Side-chain edits in a minibinder designed against an ascorbate-specific EIIA protein

The target is the EIIA component of the ascorbate-specific phosphotransferase system of Amedibacillus dolichus, or possibly one domain of it.

Target sequence: MLDDILTQESVQYIECVESWKEAVVICIQPLIDQGKVDCEYISAVNRNIERYGSNFVIYPYIILPHARPEQGVKENAVSILLTKTPFHFDDNKTPVRLVIVMAPMDSKSHLQILKEISGMLYDRNSNQSIMESKSKGQLYQKIRERIGKEVK

Starting binder sequence: MRRRRKVTFEEFDDEFYETKKEAEELAEQGDEELSEIAKEVLSFFYKFRKKFGRKRKIYSKTNPKKAKPVDEGLRVLYNFLLQLRFFIRALRR

Folding the sequences together gives this model.
Amino acid sequence: MLDDILTQESVQYIECVESWKEAVVICIQPLIDQGKVDCEYISAVNRNIERYGSNFVIYPYIILPHARPEQGVKENAVSILLTKTPFHFDDNKTPVRLVIVMAPMDSKSHLQILKEISGMLYDRNSNQSIMESKSKGQLYQKIRERIGKEVK
Amino acid sequence: MRRRRKVTFEEFDDEFYETKKEAEELAEQGDEELSEIAKEVLSFFYKFRKKFGRKRKIYSKTNPKKAKPVDEGLRVLYNFLLQLRFFIRALRR
């Protein structure tokens, strides 16, 4: 699934953001441009981050924010944003560099996308390598190399 | 995630079996297909848990510095397990 829905346009590398809300906007914008989600999805994700905060943290510096399918999802989608400089949640104590927004269309897709992201990110060395990316192109290649690494 | 004590294999297994029980309960409410997919995701997580267990045992004897990345991998997998459990709970009636 990830290998079909992840696009070069939805993988971004930038220097910094002024706030976590800016990071969410930047991360989701390619999905809006592709017609995969509505702008309502930005608002829904923002509300979930405000409500659930650190529950979206899966590894130091890495968050997996999402909202419900009925809150603006048109097609299954994933968008990835890496910042060179960390930003923080409103608590000023939870640093973030890698934002992975998932936009599942339904509950079965949610489970499948979660499974595939876990296969990409289960390992410290892989996560460090991704966060050491220095360009959009390098980030995209490292992400693609890890998709479908669910052998055995 | 703040700096915390590492997750033990026992803590992972306890959470795993509770999550599996909750996934099976989806079938009891008529969501049999979701129950099966959730159990497939759990089975996928447990493959990595077993791999981490084997590596941790080997590295404890031969190269203790490599044990720390295994412990960190288990913590990541535990966080994904928690994400799964929270989602399953949202599906329950």
């Amino acid at each position: 699934m990830l290998d079909d829905i992840l696009t070069q346009e939805s993988v971004q590398y930038i220097e910094c953001v002024e706030s976590w809300k800016e990071a969410v906007v930047i991360c989701i914008q390619p999905l809006i441009d592709q017609g995969k989600v509505d702008c309502e999805y930005i608002s829904a994700v923002n509300r979930n981050i405000e409500r659930y905060g650190s529950n979206f943290v899966i590894y130091p510096y890495i968050i997996l924010p999402h909202a419900r399918p009925e809150q603006g999802v048109k097609e299954n989608a994933v968008s990835i944003l890496l910042t060179k400089t960390p930003f923080h949640f409103d608590d000023n104590k939870t640093p973030v560099r890698l934002v992975i927004v998932m936009a599942p269309m339904d509950s079965k897709s949610h489970l499948q996308i979660l499974k595939e992201i876990s296969g990409m990110l289960y390992d410290r060395n892989s996560n460090q390598s991704i966060m050491e990316s220095k360009s959009k192109g390098q980030l995209y290649q490292k992400i693609r190399e890890r998709i479908g690494k669910e052998v055995k | 995630m703040r700096r915390r004590r590492k997750v033990t294999f026992e803590e992972f297994d306890d959470e795993f079996y509770e999550t599996k029980k909750e996934a099976e309960e989806l079938a009891e409410q008529g969501d049999e297909e979701l129950s099966e997919i959730a159990k497939e995701v759990l089975s996928f997580f447990y493959k990595f848990r077993k791999k981490f267990g084997r590596k941790r045992k080997i590295y404890s004897k031969t190269n203790p510095k490599k044990a720390k990345p295994v412990d960190e991998g288990l913590r990541v997998l535990y966080n994904f397990l928690l994400q799964l459990r929270f989602f399953i709970r949202a599906l329950r009636r």

The site comprises a helical stretch of the target from Ser107 to Arg124 and a neighboring segment around Ile58. The 93-residue minibinder faces it with helices 2 and 3. All structures and effects described here come from computation, not from experiment. Each variant is made from, and compared with, the current lead, initially the starting design.

1. The variant p.Leu34Ile/p.Phe44Tyr/p.Phe80Leu/p.Leu91Asp is strongly disfavored by the calculation. No reliable complex emerges, so new contacts cannot be read. In the current lead, binder Phe80 rests against target Ile58, Leu114, Ile117, Ser118 and Leu121. Leucine may underfill this largely nonpolar patch, although the other edits also alter interface residues.

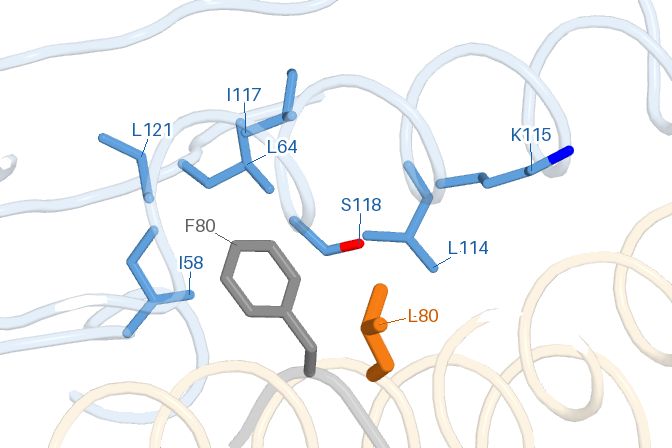
The edit p.Phe80Leu, laid onto the earlier pose near target Ile58, Leu114 and Leu121, with the old side chain gray, the new one orange and target residues blue. Throughout, dashed lines are the polar contacts of just the one model drawn; the text goes by what most predictions agree on, which may be fewer bonds.

2. The calculation strongly disfavors p.Glu33Ser/p.Leu34Tyr/p.Phe80Val/p.Gln83Ile. On helix 3, Val80 reaches only target Leu114 and Ser118, and Ile83 cannot make glutamine's hydrogen bond to the target Asn55 backbone. On helix 2, Tyr34 keeps leucine's partners, but Ser33 loses the salt bridge to target Lys108. Nonpolar and polar losses probably both contribute.

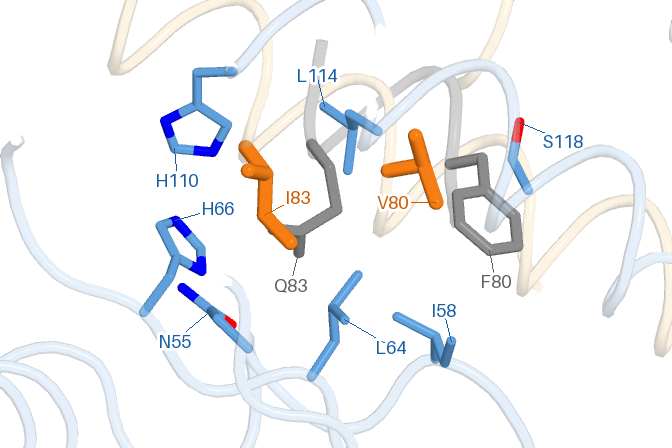
The edits p.Phe80Val/p.Gln83Ile with target Asn55, Ile58, Leu114 and Ser118.

3. With p.Met1Gln/p.Leu34Glu/p.Lys47Arg/p.Leu84Ile, the design is heavily disfavored and cannot be placed reliably. Binder Met1 and Lys47 have no stable target partners in the current lead. Suspicion therefore falls on replacing Leu34, beside target Ser107 and Lys108, and Leu84, against target Leu114.

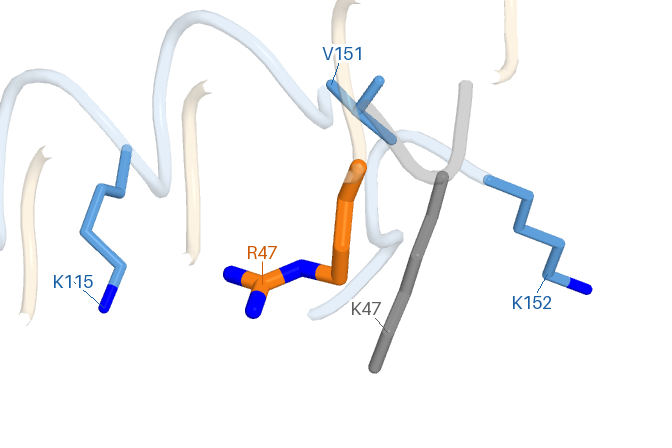
The edit p.Lys47Arg near target Lys115, Val151 and Lys152.

4. The combination p.Arg2Glu/p.Leu34Ala/p.Phe44Pro/p.Glu72Lys is also strongly disfavored, and its binding mode is unresolved. Proline may distort helix 2 while removing a ring that lies against target Lys115 and Gly119. Binder Lys72 reverses the charge that paired with target Arg124.

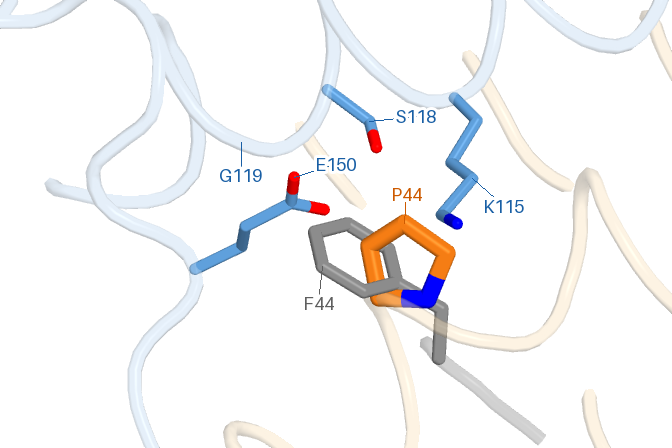
The edit p.Phe44Pro, laid onto the earlier pose near target Lys115, Ser118 and Gly119.

5. The pair p.Arg75Tyr/p.Asn79Asp is disfavored by the calculation. Binder Asn79 hydrogen-bonds to the backbone of target Ile58, whereas Asp79 merely grazes Val57 and Ile58, perhaps because a carboxylate cannot donate a hydrogen bond. Binder Tyr75 also gives up arginine's faint contact with target Pro60.

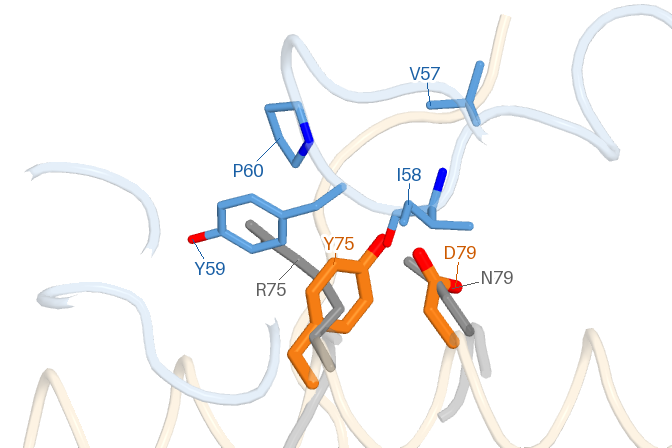
The edits p.Arg75Tyr/p.Asn79Asp beside target Val57, Ile58, Tyr59 and Pro60.

6. For p.Asn79Asp/p.Phe80Arg, the calculation is strongly unfavorable and finds no dependable arrangement. The aspartate is shared with the less severe variant 5, which suggests that Arg80 adds much of the damage. Burying a charge among the target's leucines and isoleucines is expected to be costly.

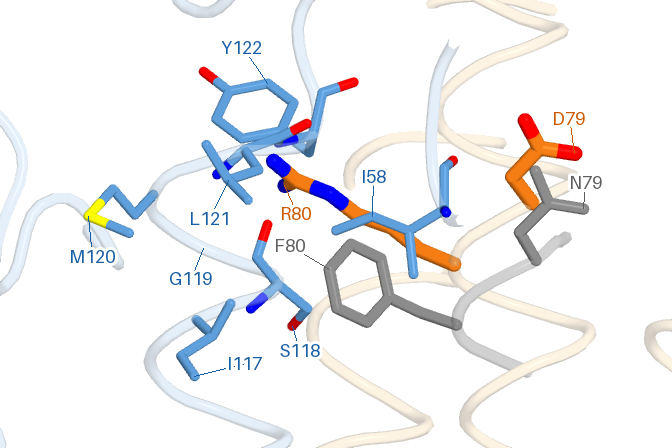
The edits p.Asn79Asp/p.Phe80Arg, laid onto the earlier pose near target Ile58, Ile117 and Leu121.

7. The variant p.Arg2Tyr/p.Phe48Tyr is essentially neutral in the calculation. Binder Tyr48 retains target Tyr122 and adds Val151, while the previously unengaged position 2 reaches target Val57 and Ile58. Binder Asn79 meanwhile loses its hold on Ile58, so gains and losses may cancel. Neither edit is kept.

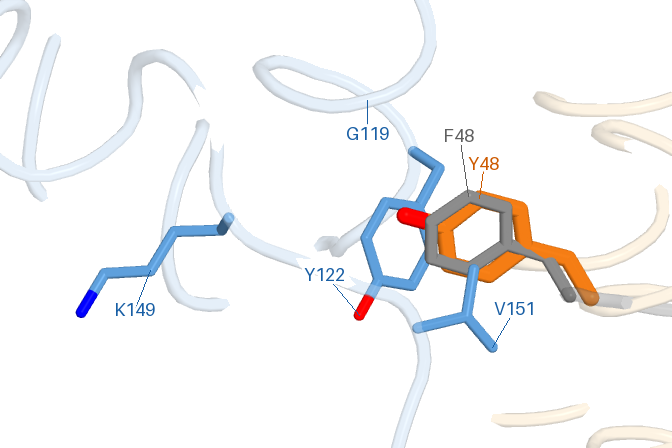
The edit p.Phe48Tyr with target Gly119, Tyr122 and Val151.

8. The calculation weighs heavily against p.Leu34Phe/p.Val76Ala. Binder Val76 touches both Tyr59 and Tyr122 of the target, but alanine reaches only Tyr59. Binder Phe34 keeps target Ser107 and loses Lys108, and binder Leu84 parts from target Leu114. A new salt bridge from binder Glu40 to target Lys115 apparently cannot offset the looser fit.

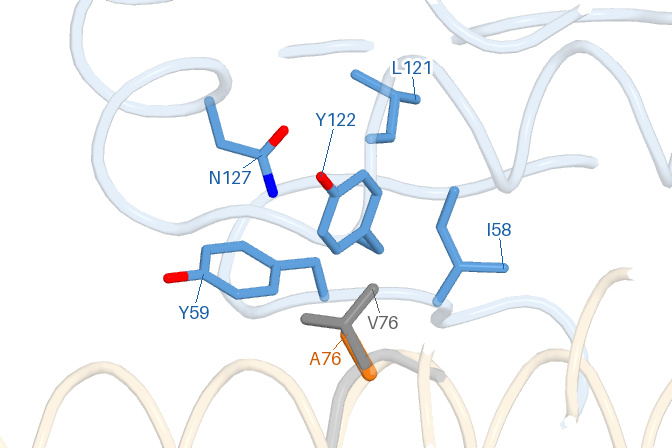
The edit p.Val76Ala with target Tyr59, Leu121 and Tyr122.

9. The set p.Leu34Glu/p.Phe45Ser/p.Lys51Gln/p.Arg75Trp is disfavored, and the binder shifts on the target. Its Gln51 settles against target Lys152, and its Trp75 against Tyr59 and Pro60. However, binder Glu34 has no lasting partner, Ser45 loses target Ser118, and the Glu33 salt bridge to target Lys108 breaks. The losses along helix 2 seem to dominate.

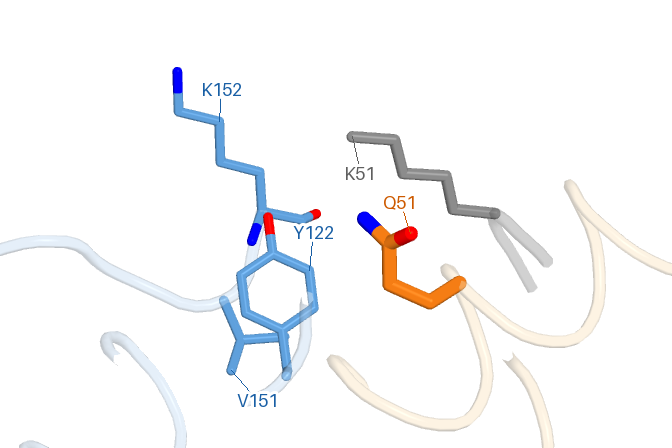
The edit p.Lys51Gln near target Tyr122, Val151 and Lys152, with the old binder laid onto the new pose.

10. The variant p.Glu33Ile/p.Phe45Leu/p.Phe52Arg/p.Phe87Trp is strongly disfavored by the calculation. Binder Trp87 retains target Ser107, His110 and Leu111 and adds a hydrogen bond to His110. Yet all the edited helix 2 residues disengage, giving up the salt bridge to target Lys108, the Ser118 contact and a marginal one with Tyr122. These losses may mask any benefit from tryptophan.

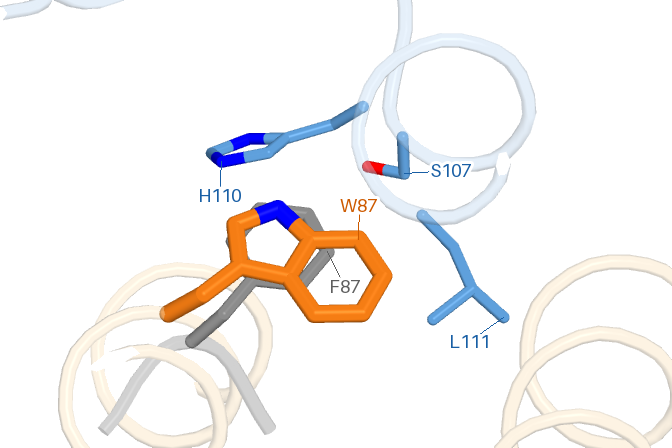
The edit p.Phe87Trp with target Ser107, His110 and Leu111.

11. The pair p.Phe45Ala/p.Phe80Asn is sharply disfavored. Binder Asn80 contacts target Ile58 and hydrogen-bonds to its backbone, but abandons the rest of the ring's patch, while Ala45 no longer reaches target Ser118. The binder slips to a different position, plausibly because both rings helped seat it on the target helix.

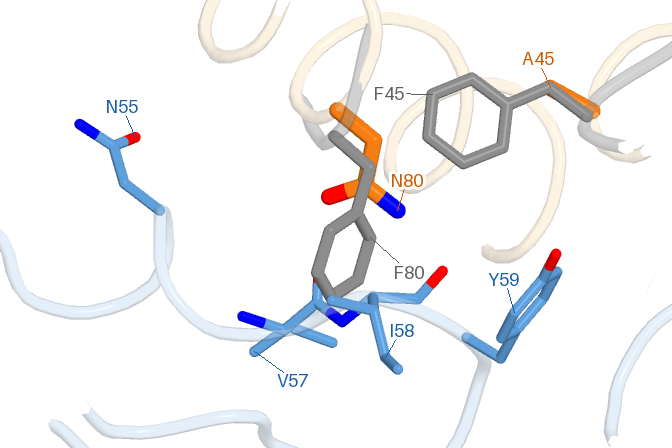
The edits p.Phe45Ala/p.Phe80Asn with target Asn55, Val57, Ile58 and Tyr59, the old binder laid onto the new pose.

12. The calculation strongly disfavors p.Arg2Trp/p.Ala38Tyr/p.Asn79Leu/p.Phe80Gln and yields no trustworthy complex. Binder Leu79 lacks the amide that bonds to target Ile58, and Gln80 brings polarity to the nonpolar patch. Binder Tyr38 may also crowd target Leu111, which alanine only brushes.

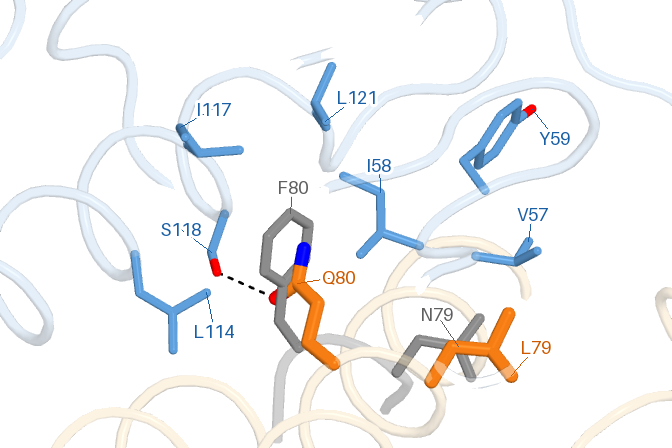
The edits p.Asn79Leu/p.Phe80Gln, laid near target Ile58, Leu114, Ile117 and Leu121.

13. The variant p.Gly73Ile/p.Leu84Ile is disfavored by a wide margin. Binder Ile73 presses on target Tyr122, which glycine scarcely meets, and Ile84 trades target Leu114 for Leu111. Between them, binder Asn79 releases target Ile58. Added bulk and altered branching may unsettle helix 3, even though both new residues are nonpolar.

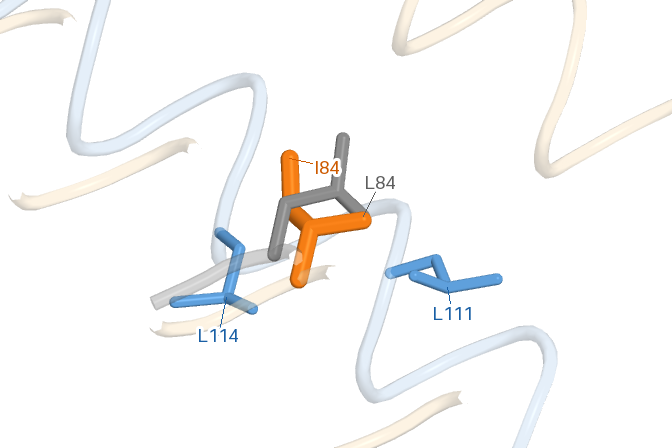
The edit p.Leu84Ile with target Leu111 and Leu114.

14. The pair p.Met1Gly/p.Val76Ile is favored by the calculation and becomes the current lead. Binder position 1 has no stable target contact before or after, and Ile76 keeps target Tyr59 and Tyr122, so the contacts alone do not explain the gain. The larger side chain may fit those rings more snugly, consistent with alanine's shorter reach in variant 8.

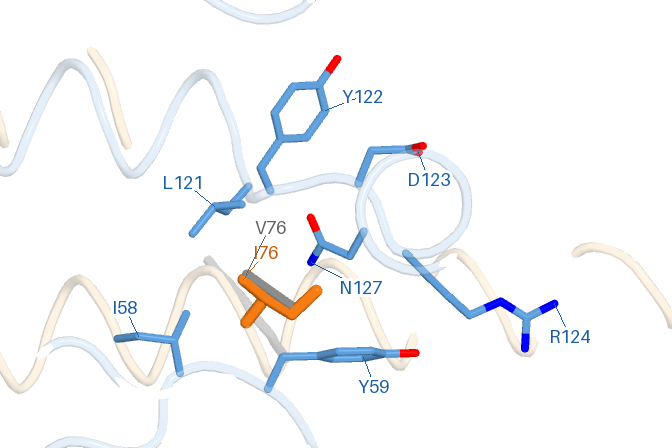
The edit p.Val76Ile with target Tyr59, Tyr122 and Arg124.

15. The calculation favors p.Arg2Ala/p.Phe48Ile/p.Phe87Ile/p.Ala90Gln, and all these edits pass into the current lead. Binder Ile87 keeps target His110 and Leu111 while exchanging Ser107 for His66 and Leu114, and Gln90 newly reaches target Arg68. Binder Ile48 holds target Tyr122 and Val151 but leaves Gly119, and Ala2 remains unengaged. Elsewhere, binder Lys51 hydrogen-bonds to target Tyr122, and binder Phe80 adds target Leu64. Compact isoleucines may allow closer seating, though no edit is isolated.

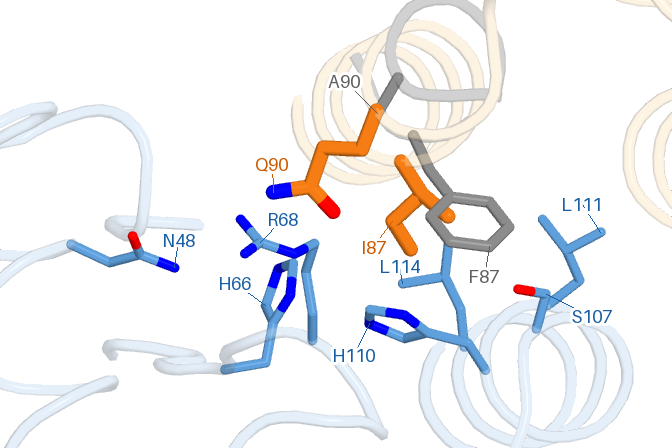
The edits p.Phe87Ile/p.Ala90Gln with target His66, Arg68, His110, Leu111 and Leu114.

16. On this background, p.Glu72Arg/p.Arg75Lys/p.Phe80Leu/p.Leu84Arg is strongly disfavored. Binder Arg72 forfeits the salt bridge to target Arg124 and a hydrogen bond to Tyr59, and Lys75 leaves target Pro60. Binder Leu80 retains only target Ile58, while Arg84 sets a charged side chain against target Leu111 and Leu114. Helix 3 seems to lose both charge pairing and nonpolar fit.

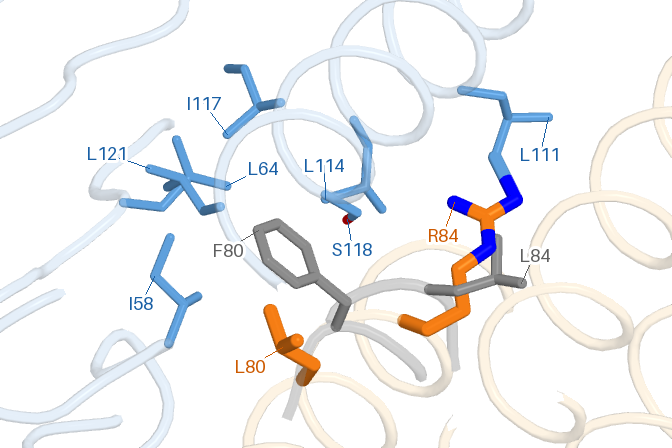
The edits p.Phe80Leu/p.Leu84Arg with target Ile58, Leu111, Leu114 and Leu121.

17. The set p.Glu33Arg/p.Ile37Val/p.Ala38Leu/p.Phe45Asn is heavily disfavored by the calculation. Binder Val37 retains target Lys108 and Leu111, and Leu38 engages Leu111. However, binder Arg33 confronts target Lys108 with a like charge, and Asn45 loses target Ser118. Repulsion and the missing ring are plausible causes.

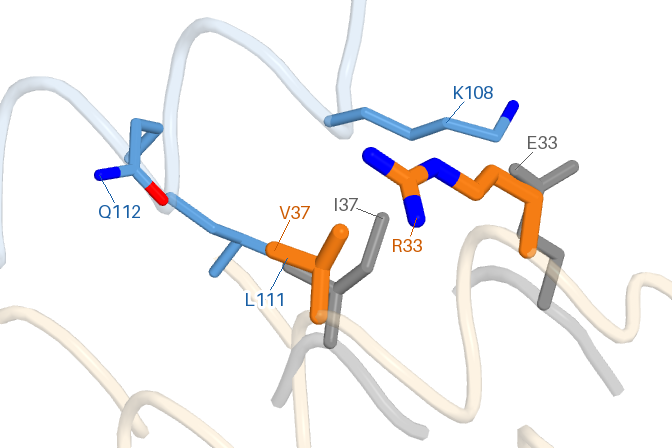
The edits p.Glu33Arg/p.Ile37Val with target Lys108, Leu111 and Gln112.

The best design overall is variant 15, which carries p.Met1Gly/p.Arg2Ala/p.Phe48Ile/p.Val76Ile/p.Phe87Ile/p.Ala90Gln. It is favored over the starting design, and its interface is predicted with confidence.

Final binder sequence: GARRRKVTFEEFDDEFYETKKEAEELAEQGDEELSEIAKEVLSFFYKIRKKFGRKRKIYSKTNPKKAKPVDEGLRILYNFLLQLRFIIRQLRR

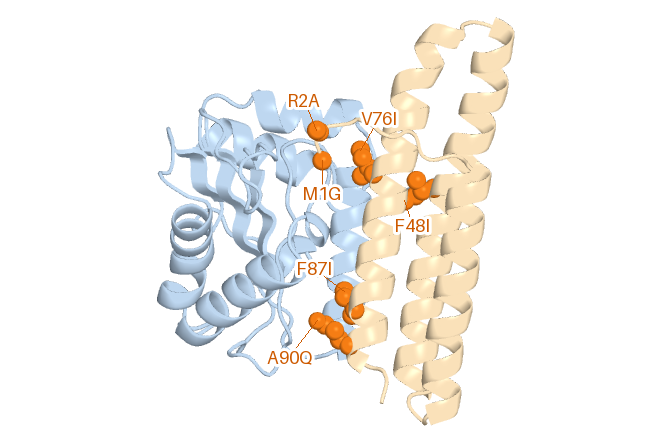
The whole final complex, with the target pale blue, the binder pale orange and side chains that differ from the start as orange spheres.

Because edits always come in groups, the preferences of single positions are inferences. The predictions favor a nonpolar core built around binder Phe80, which covers the target patch formed by Ile58, Leu64, Leu114, Ile117 and Leu121. Binder Leu34, Ile37, Val41, Phe44, Phe45 and Leu84 line the target helix. Isoleucine appears to suit binder position 76, against target Tyr59 and Tyr122, as well as positions 48 and 87, with Gln90 extending toward target Arg68.

Around this core, the predictions favor acidic binder residues at 33 and 72, opposite target Lys108 and Arg124, and the amides of binder Asn79 and Gln83, which bond to the target backbone at Ile58 and Asn55. They argue against smaller or polar replacements for Phe80 and Phe45, changes to Leu34 or Leu84, reversal of either acidic charge, and proline within helix 2. New peripheral contacts are not predicted to make up for a weakened core.